Scientist: The target is a cold-shock domain (CSD) protein from a marine sediment metagenome, and the binder is a nanobody, each numbered sequentially along its chain.

Target: MTELDNDRTGQILWFDPRKGIGFIGRDNGEKDLFVHWSNIDMDGFKTLKPGQIVSFDLGENHRGVQAVQVKIIKDVEDSEDEESKE

Starting nanobody: EVQLVESGGGLVQPGGSLRLSCTTSTSISSLTYMGWYRQAPGKQRELVASILGDTEIYYADSMKGRFTISRDNARNTVFLEMNNLTTEDTAVYYCNAARVYSEDDYDQYWGQGTQVTVSS

Here is the predicted structure of the unmutated complex.
Amino acid sequence: MTELDNDRTGQILWFDPRKGIGFIGRDNGEKDLFVHWSNIDMDGFKTLKPGQIVSFDLGENHRGVQAVQVKIIKDVEDSEDEESKE
Amino acid sequence: EVQLVESGGGLVQPGGSLRLSCTTSTSISSLTYMGWYRQAPGKQRELVASILGDTEIYYADSMKGRFTISRDNARNTVFLEMNNLTTEDTAVYYCNAARVYSEDDYDQYWGQGTQVTVSS
Repeated sequence: MTELDNDRTGQILWFDPRKGIGFIGRDNGEKDLFVHWSNIDMDGFKTLKPGQIVSFDLGENHRGVQAVQVKIIKDVEDSEDEESKE
Repeated sequence: EVQLVESGGGLVQPGGSLRLSCTTSTSISSLTYMGWYRQAPGKQRELVASILGDTEIYYADSMKGRFTISRDNARNTVFLEMNNLTTEDTAVYYCNAARVYSEDDYDQYWGQGTQVTVSS
């Protein structure tokens, strides 16, 4: 049973919400990992911010390995702003 | 295929200023993303500042108001102006860039880093 790899985590390096792509940084010499917005597993507005910690599974596209089922597991610091969007 | 060369690091006193430069081997206007990251010994690499596209600039919260990222297309250079430095800013600073032609045609590059040391 070799499904343990689906617990992978990394840190968002950058994400372009207009083009819907970005990269996830991984430690210890692992290559930075491509992420496409369609593979972000969240409701509603699909976006990522530099510094967020995410979990993901490994998938493939025509260029090679990409992140799939990407979920935010630790958000960036945002406990200060009371900027209601209401 | 794209080379990034950082310069401008060095030793500076607390409260001082430095300007880092990252010069690219290609036209900087062809790069979609450029940014600065830093890593102190025993710590994770962290974002300092970045430019996405022509005008979207992001700063880490702790750098806001002290650091300014800018670019000079004619010189193929991105700058990081660092002011009011403290010992907590001591780290190796890395330049990062990406060239994005499409969702399926992109490359990412890193420089080798430049050391910044803030010490009395």

How does the starting design sit?

Colleague: It lies across the target's exposed strands. Binder Y33 and A98 rest on target W14, while Y106 in CDR3 covers target F23, F34 and R63. Binder Q108 hydrogen-bonds to target W14 and D32, and framework residues Y37 and W110 meet target L13. All structures and binding outcomes here come from a prediction model, with nothing measured experimentally.

Scientist: The first mutant combines S102R, D104S, D105E and Y106D in CDR3. What happens?

Colleague: Predicted binding is much weaker, and the mutant has no reliable placement. Binder D104 originally touches target H62 and R63, and Y106 lies on two target phenylalanines. Aspartate is probably a poor partner for those rings, though four simultaneous changes obscure the cause.

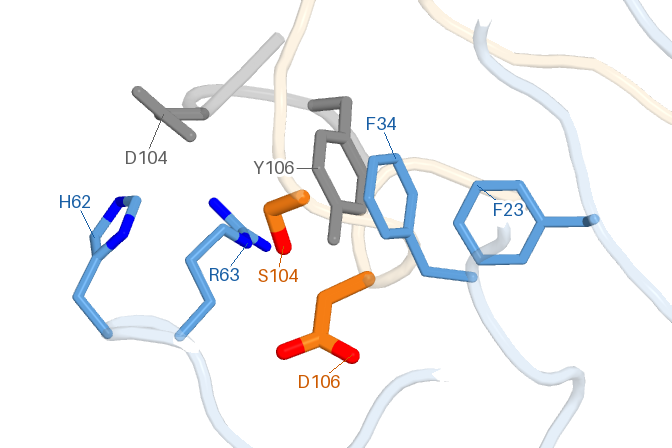
Y106D and D104S overlaid on the earlier pose near target F23, F34, H62 and R63, with old side chains gray, new ones orange and target residues blue. The close-ups each come from a single predicted structure, whose polar contacts are dashed; a bond that most other predictions lack is treated as absent in the text.

Scientist: What about T32K, E103L, D104W and Q108D?

Colleague: Predicted affinity falls sharply, leaving no trustworthy pose. Leucine cannot reproduce binder E103's hydrogen bond to target H36, and aspartate at 108 could bring negative charge near target D32. Either might contribute.

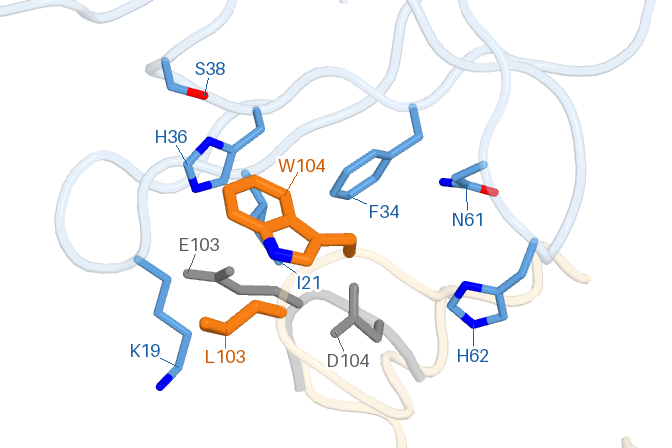
E103L and D104W with target residues including F34, H36 and H62.

Scientist: And A98V alone?

Colleague: It is expected to reduce affinity. Binder A98 sits against target W14, and with valine the model cannot settle on a pose. I infer that there is little room for a branched side chain there.

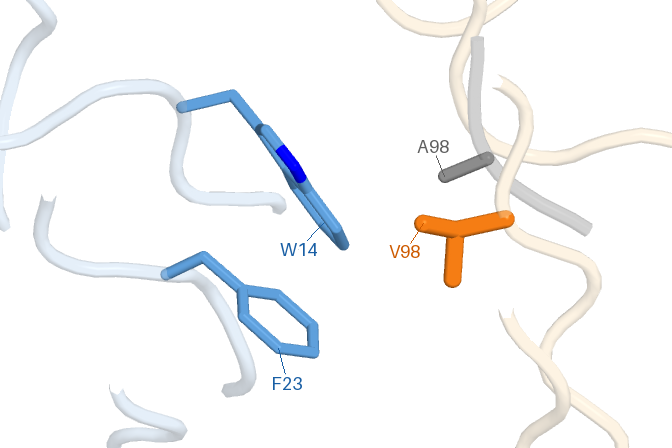
A98V beside target W14 and F23.

Scientist: How does Y106R fare?

Colleague: The modelled interaction gets far weaker, and the placement becomes uncertain. Tyrosine offers a flat ring to target F23 and F34. Arginine is flexible and brings positive charge toward target R63, which could explain the loss.

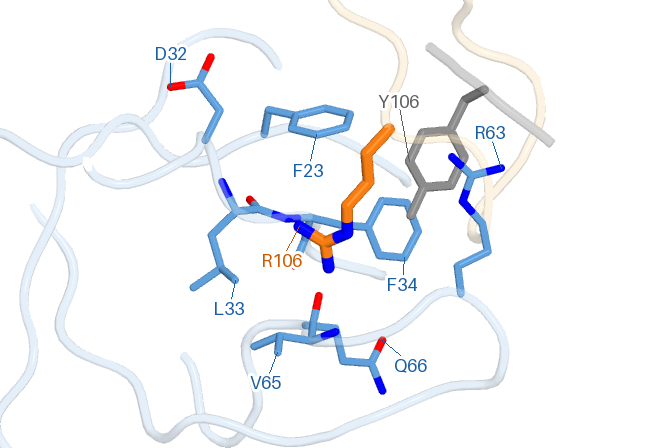
Y106R overlaid on the earlier pose near target F23, F34 and R63.

Scientist: What does G53R do in CDR2?

Colleague: Predicted affinity rises greatly. The glycine has no stable contact, whereas arginine forms a salt bridge with target D16 and lies against target R18. Those gains apparently outweigh the like charge of R18 and the loss of two CDR3 contacts, to target H62 and R63. This mutant becomes the current lead, so G53R carries forward.

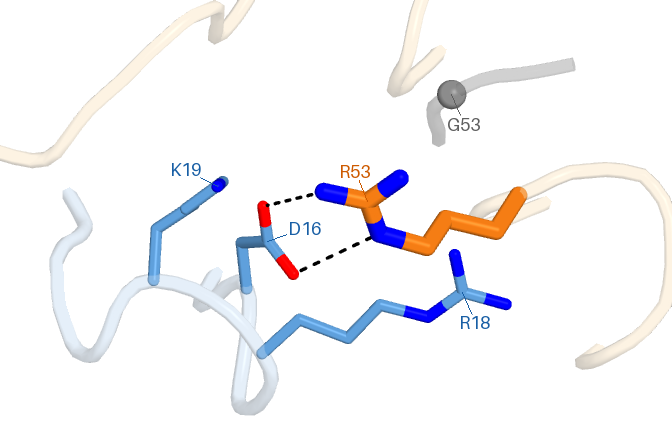
G53R with target D16, R18 and K19.

Scientist: On that background, what about Y58D, A98F, Y101L and S102R?

Colleague: They are expected to hurt badly, and no dependable pose emerges. The mutant removes binder Y58's ring from target K49 and P50, and puts a bulky residue at 98, where even valine is unfavorable. Crowding is plausible, but no single mutation can be blamed.

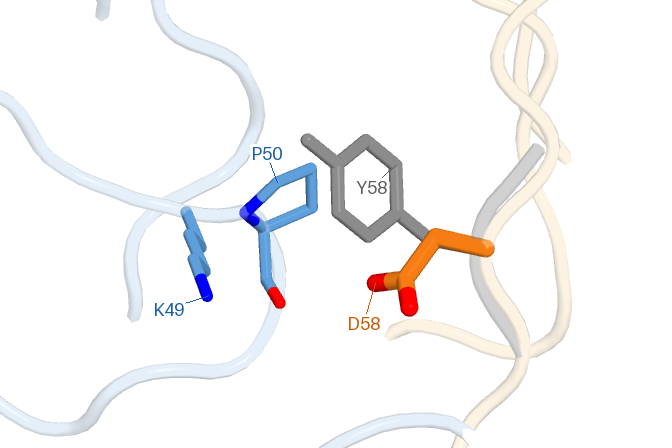
Y58D overlaid on the earlier pose near target K49 and P50.

Scientist: And Q108T?

Colleague: Predicted binding is weaker. Threonine keeps the contact with target F23 but loses glutamine's hydrogen bonds to target W14 and D32, presumably because it is too short in this pose. Binder W110 also comes away from target L13.

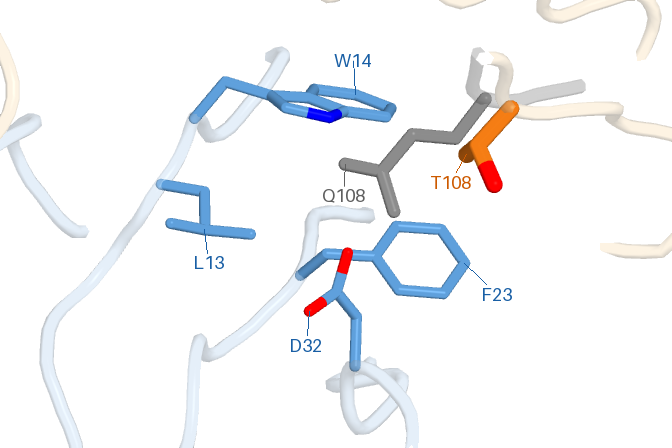
Q108T among target L13, W14, F23 and D32.

Scientist: Suppose we take T32N, S50W, D104Q and Q108L.

Colleague: Predicted affinity drops steeply, with no clear placement. Leucine cannot make binder Q108's side-chain hydrogen bonds, and tryptophan may be too large where binder S50 grazes target P50. Their separate effects are unknown.

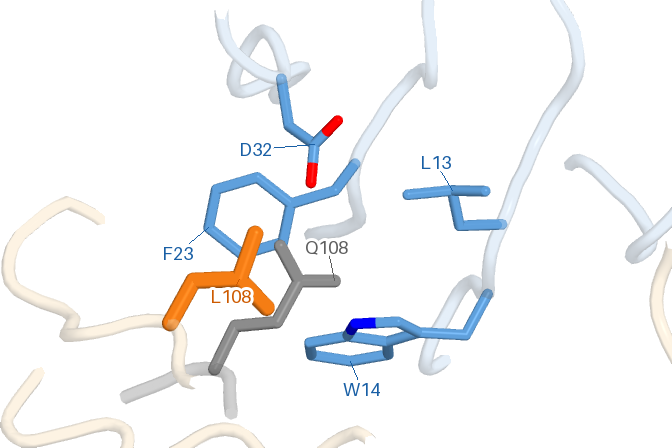
Q108L among target L13, W14, F23 and D32.

Scientist: What about Y33D, R53S, S102R and Y106N?

Colleague: The modelled interaction is much weaker, and the pose is unresolved. Binder Y33 and Y106 lose the rings that cover the target's aromatic surface, while serine at 53 cannot form the salt bridge to target D16. Several supports probably go at once.

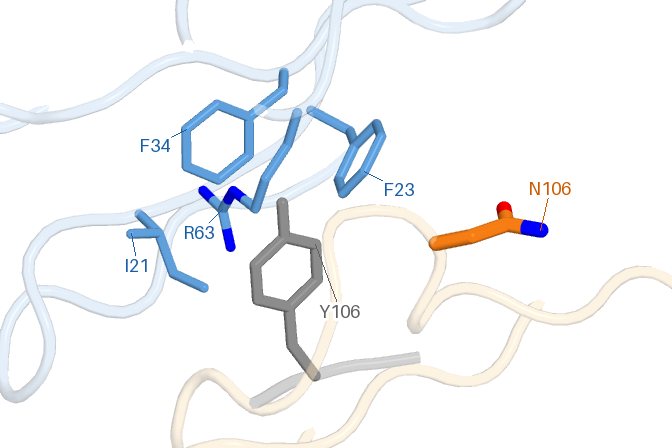
Y106N overlaid on the earlier pose near target I21, F23, F34 and R63.

Scientist: How does Q108E compare with the current lead?

Colleague: It is expected to reduce affinity greatly. Glutamate still touches target F23, but the hydrogen bonds to target W14 and D32 disappear, and its negative charge sits near D32. Since it is about the size of glutamine, repulsion and the missing hydrogen-bond donor are the likely causes.

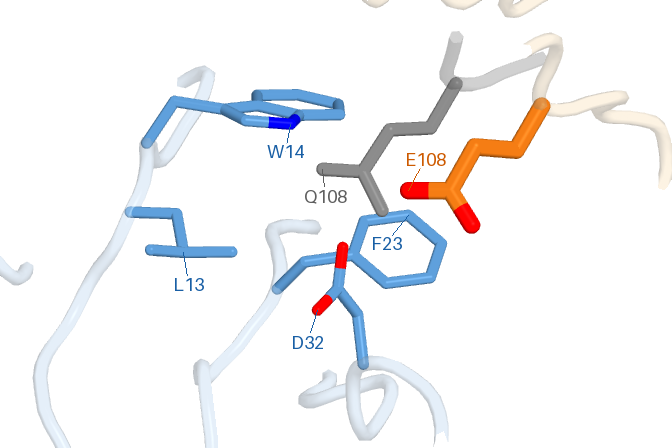
Q108E among target L13, W14, F23 and D32.

Scientist: What happens with I28L, T32Y, R99E and Q108T together?

Colleague: The combination is expected to enhance affinity, and it becomes the current lead, with all four carried forward. Where binder T32 only brushes target D16, tyrosine hydrogen-bonds to it and lies against target W14, D16 and I21. The pose shifts, bringing binder L52 onto target W14 and giving binder R45 a backbone hydrogen bond with target Q11.

Binder T108 now hydrogen-bonds to target D32, which it fails to do as a lone mutation. Binder positions 28 and 99 have no stable contact before or after. The tyrosine looks important, but this mutant cannot apportion the credit.

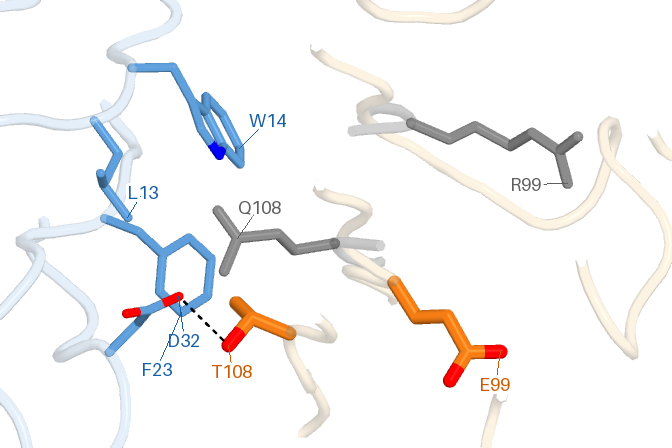
Q108T and R99E with target L13, W14, F23 and D32.

Scientist: From there, what about Y32L, E56V, E99R and E103D?

Colleague: Predicted binding is far weaker. Leucine at 32 still touches target W14 and D16, but loses target I21 and the hydrogen bond. Valine gives up binder E56's salt bridge with target R18, and the shorter D103 no longer reaches target H36. Binder 99 remains out of contact. The pose moves too, so the cost may be shared.

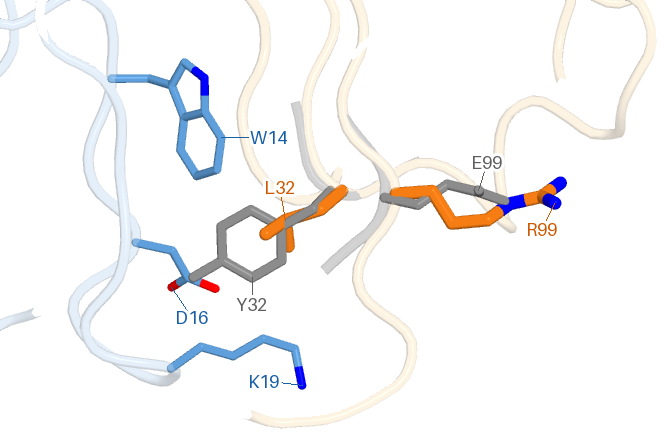
Y32L and E99R near target W14, D16 and K19, with the old binder overlaid on the new pose.

Scientist: And E56Y alone?

Colleague: Predicted affinity is essentially unchanged. The salt bridge to target R18 gives way to a hydrogen bond and packing against the same residue, which seems a fair exchange, although CDR3 loses some contact with target H62 and R63. The current lead keeps E56.

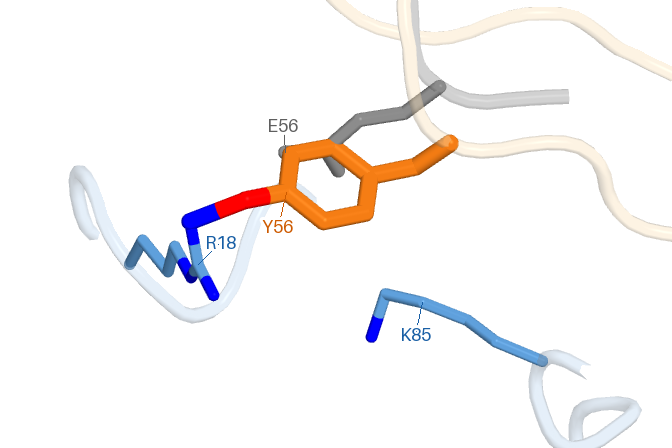
E56Y with target R18 and K85.

Scientist: What do Y32E, L52D, N96T and D105E do?

Colleague: They are expected to hurt greatly, and the model finds no convincing pose. Binder Y32 and L52 both rest on target W14 and D16. Two acids there would plausibly cover the tryptophan poorly and repel the aspartate. Binder N96 and D105 have only marginal contacts to lose.

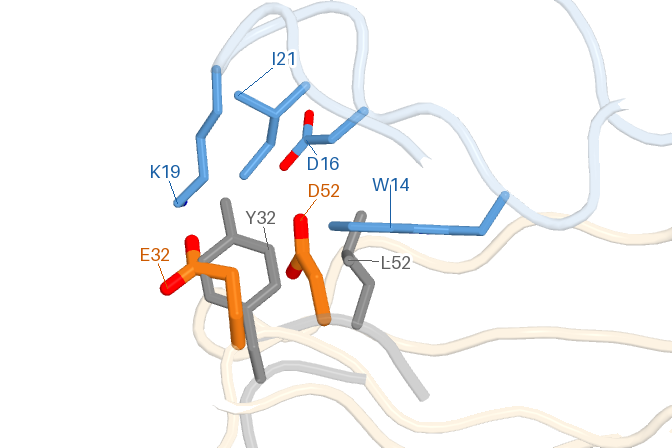
Y32E and L52D with target W14, D16, K19 and I21.

Scientist: How about Y32V by itself?

Colleague: The modelled interaction weakens severely. Valine touches only target D16, without the hydrogen bond or the reach to target W14 and I21. The pose shifts, and binder L52 leaves W14 as well. This isolates the tyrosine's value in the current lead and suggests that a small hydrophobic residue is not enough.

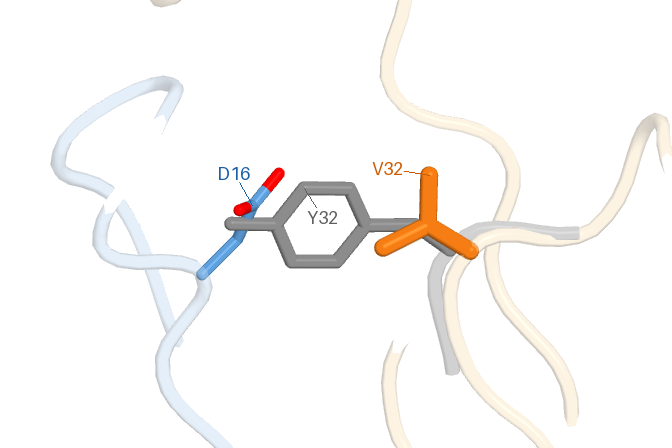
Y32V near target D16, with the old binder overlaid on the new pose.

Scientist: And Y106H?

Colleague: Predicted binding stays about level. Histidine still lies on target F23 and F34, though the hydrogen bonds to target N61 and R63 go, as does binder D107's salt bridge with R63. Given arginine's result on the starting design, I infer that the aromatic ring matters more than those polar links. The current lead retains Y106.

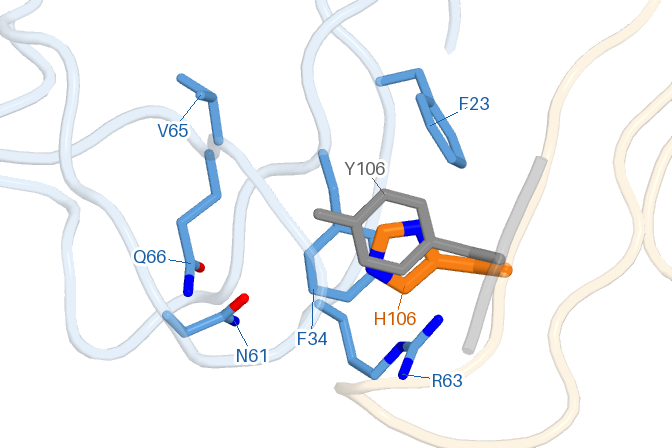
Y106H with target residues including F23, F34, N61 and R63.

Scientist: What does Y32E do on its own?

Colleague: Predicted affinity falls a long way. Glutamate gains a salt bridge with target K19, but sits near the like charge of target D16 and gives up the tyrosine's packing and hydrogen bond. The pose also shifts. One new ion pair apparently cannot make up for all that.

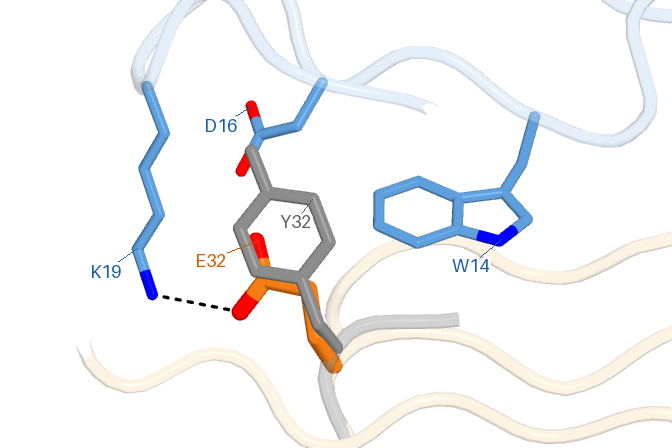
Y32E near target W14, D16 and K19, with the old binder overlaid on the new pose.

Scientist: And L52Y?

Colleague: Predicted binding is much weaker. Tyrosine keeps leucine's contacts with target W14 and D16 and even adds a hydrogen bond to the backbone of target F15. The contacts don't explain this result.

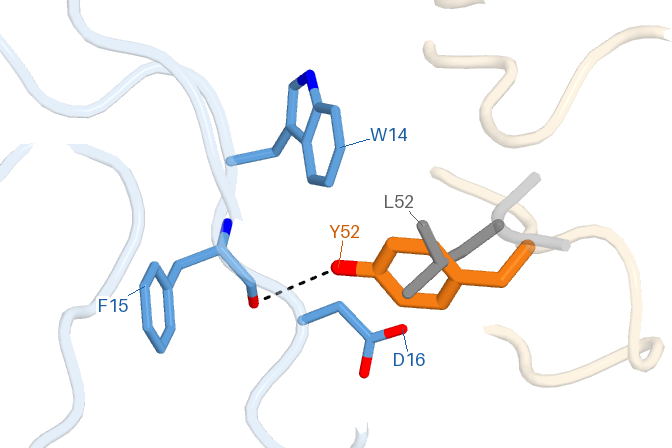
L52Y with target W14, F15 and D16.

Scientist: Which design is best overall?

Colleague: The one carrying I28L, T32Y, G53R, R99E and Q108T. Its predicted binding is far stronger than the starting design's, though confidence in the modelled interface is only moderate.

Final nanobody: EVQLVESGGGLVQPGGSLRLSCTTSTSLSSLYYMGWYRQAPGKQRELVASILRDTEIYYADSMKGRFTISRDNARNTVFLEMNNLTTEDTAVYYCNAAEVYSEDDYDTYWGQGTQVTVSS

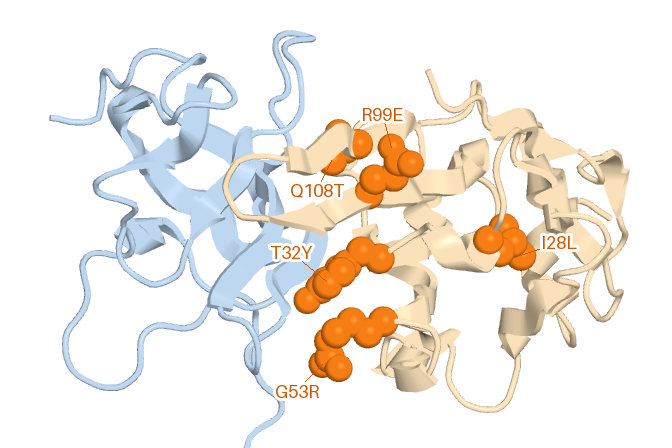
The whole final complex, with the target pale blue, the binder pale orange and side chains that differ from the start as orange spheres.

Scientist: So what does this target want from a binder?

Colleague: The predictions favor covering its aromatic strands and pairing with the charges around them. Around target W14 and D16, that means tyrosine at binder 32, leucine at 52, arginine at 53 and a small alanine at 98. Target F23 and F34 suit a ring at binder 106, either tyrosine or histidine, and target R18 accepts glutamate or tyrosine at binder 56.

Near target D32, they favor an uncharged hydrogen-bond donor at binder 108: glutamine in the earlier pose, with threonine serving in the shifted one. Binder Y33, Y37, E103 and W110 supply further contacts in the model, though none is varied alone.

The predictions disfavor acids at binder 32 or 108, valine at 32 or 98, arginine at 106 and tyrosine at 52. An added hydrogen bond or salt bridge does not by itself guarantee stronger predicted binding.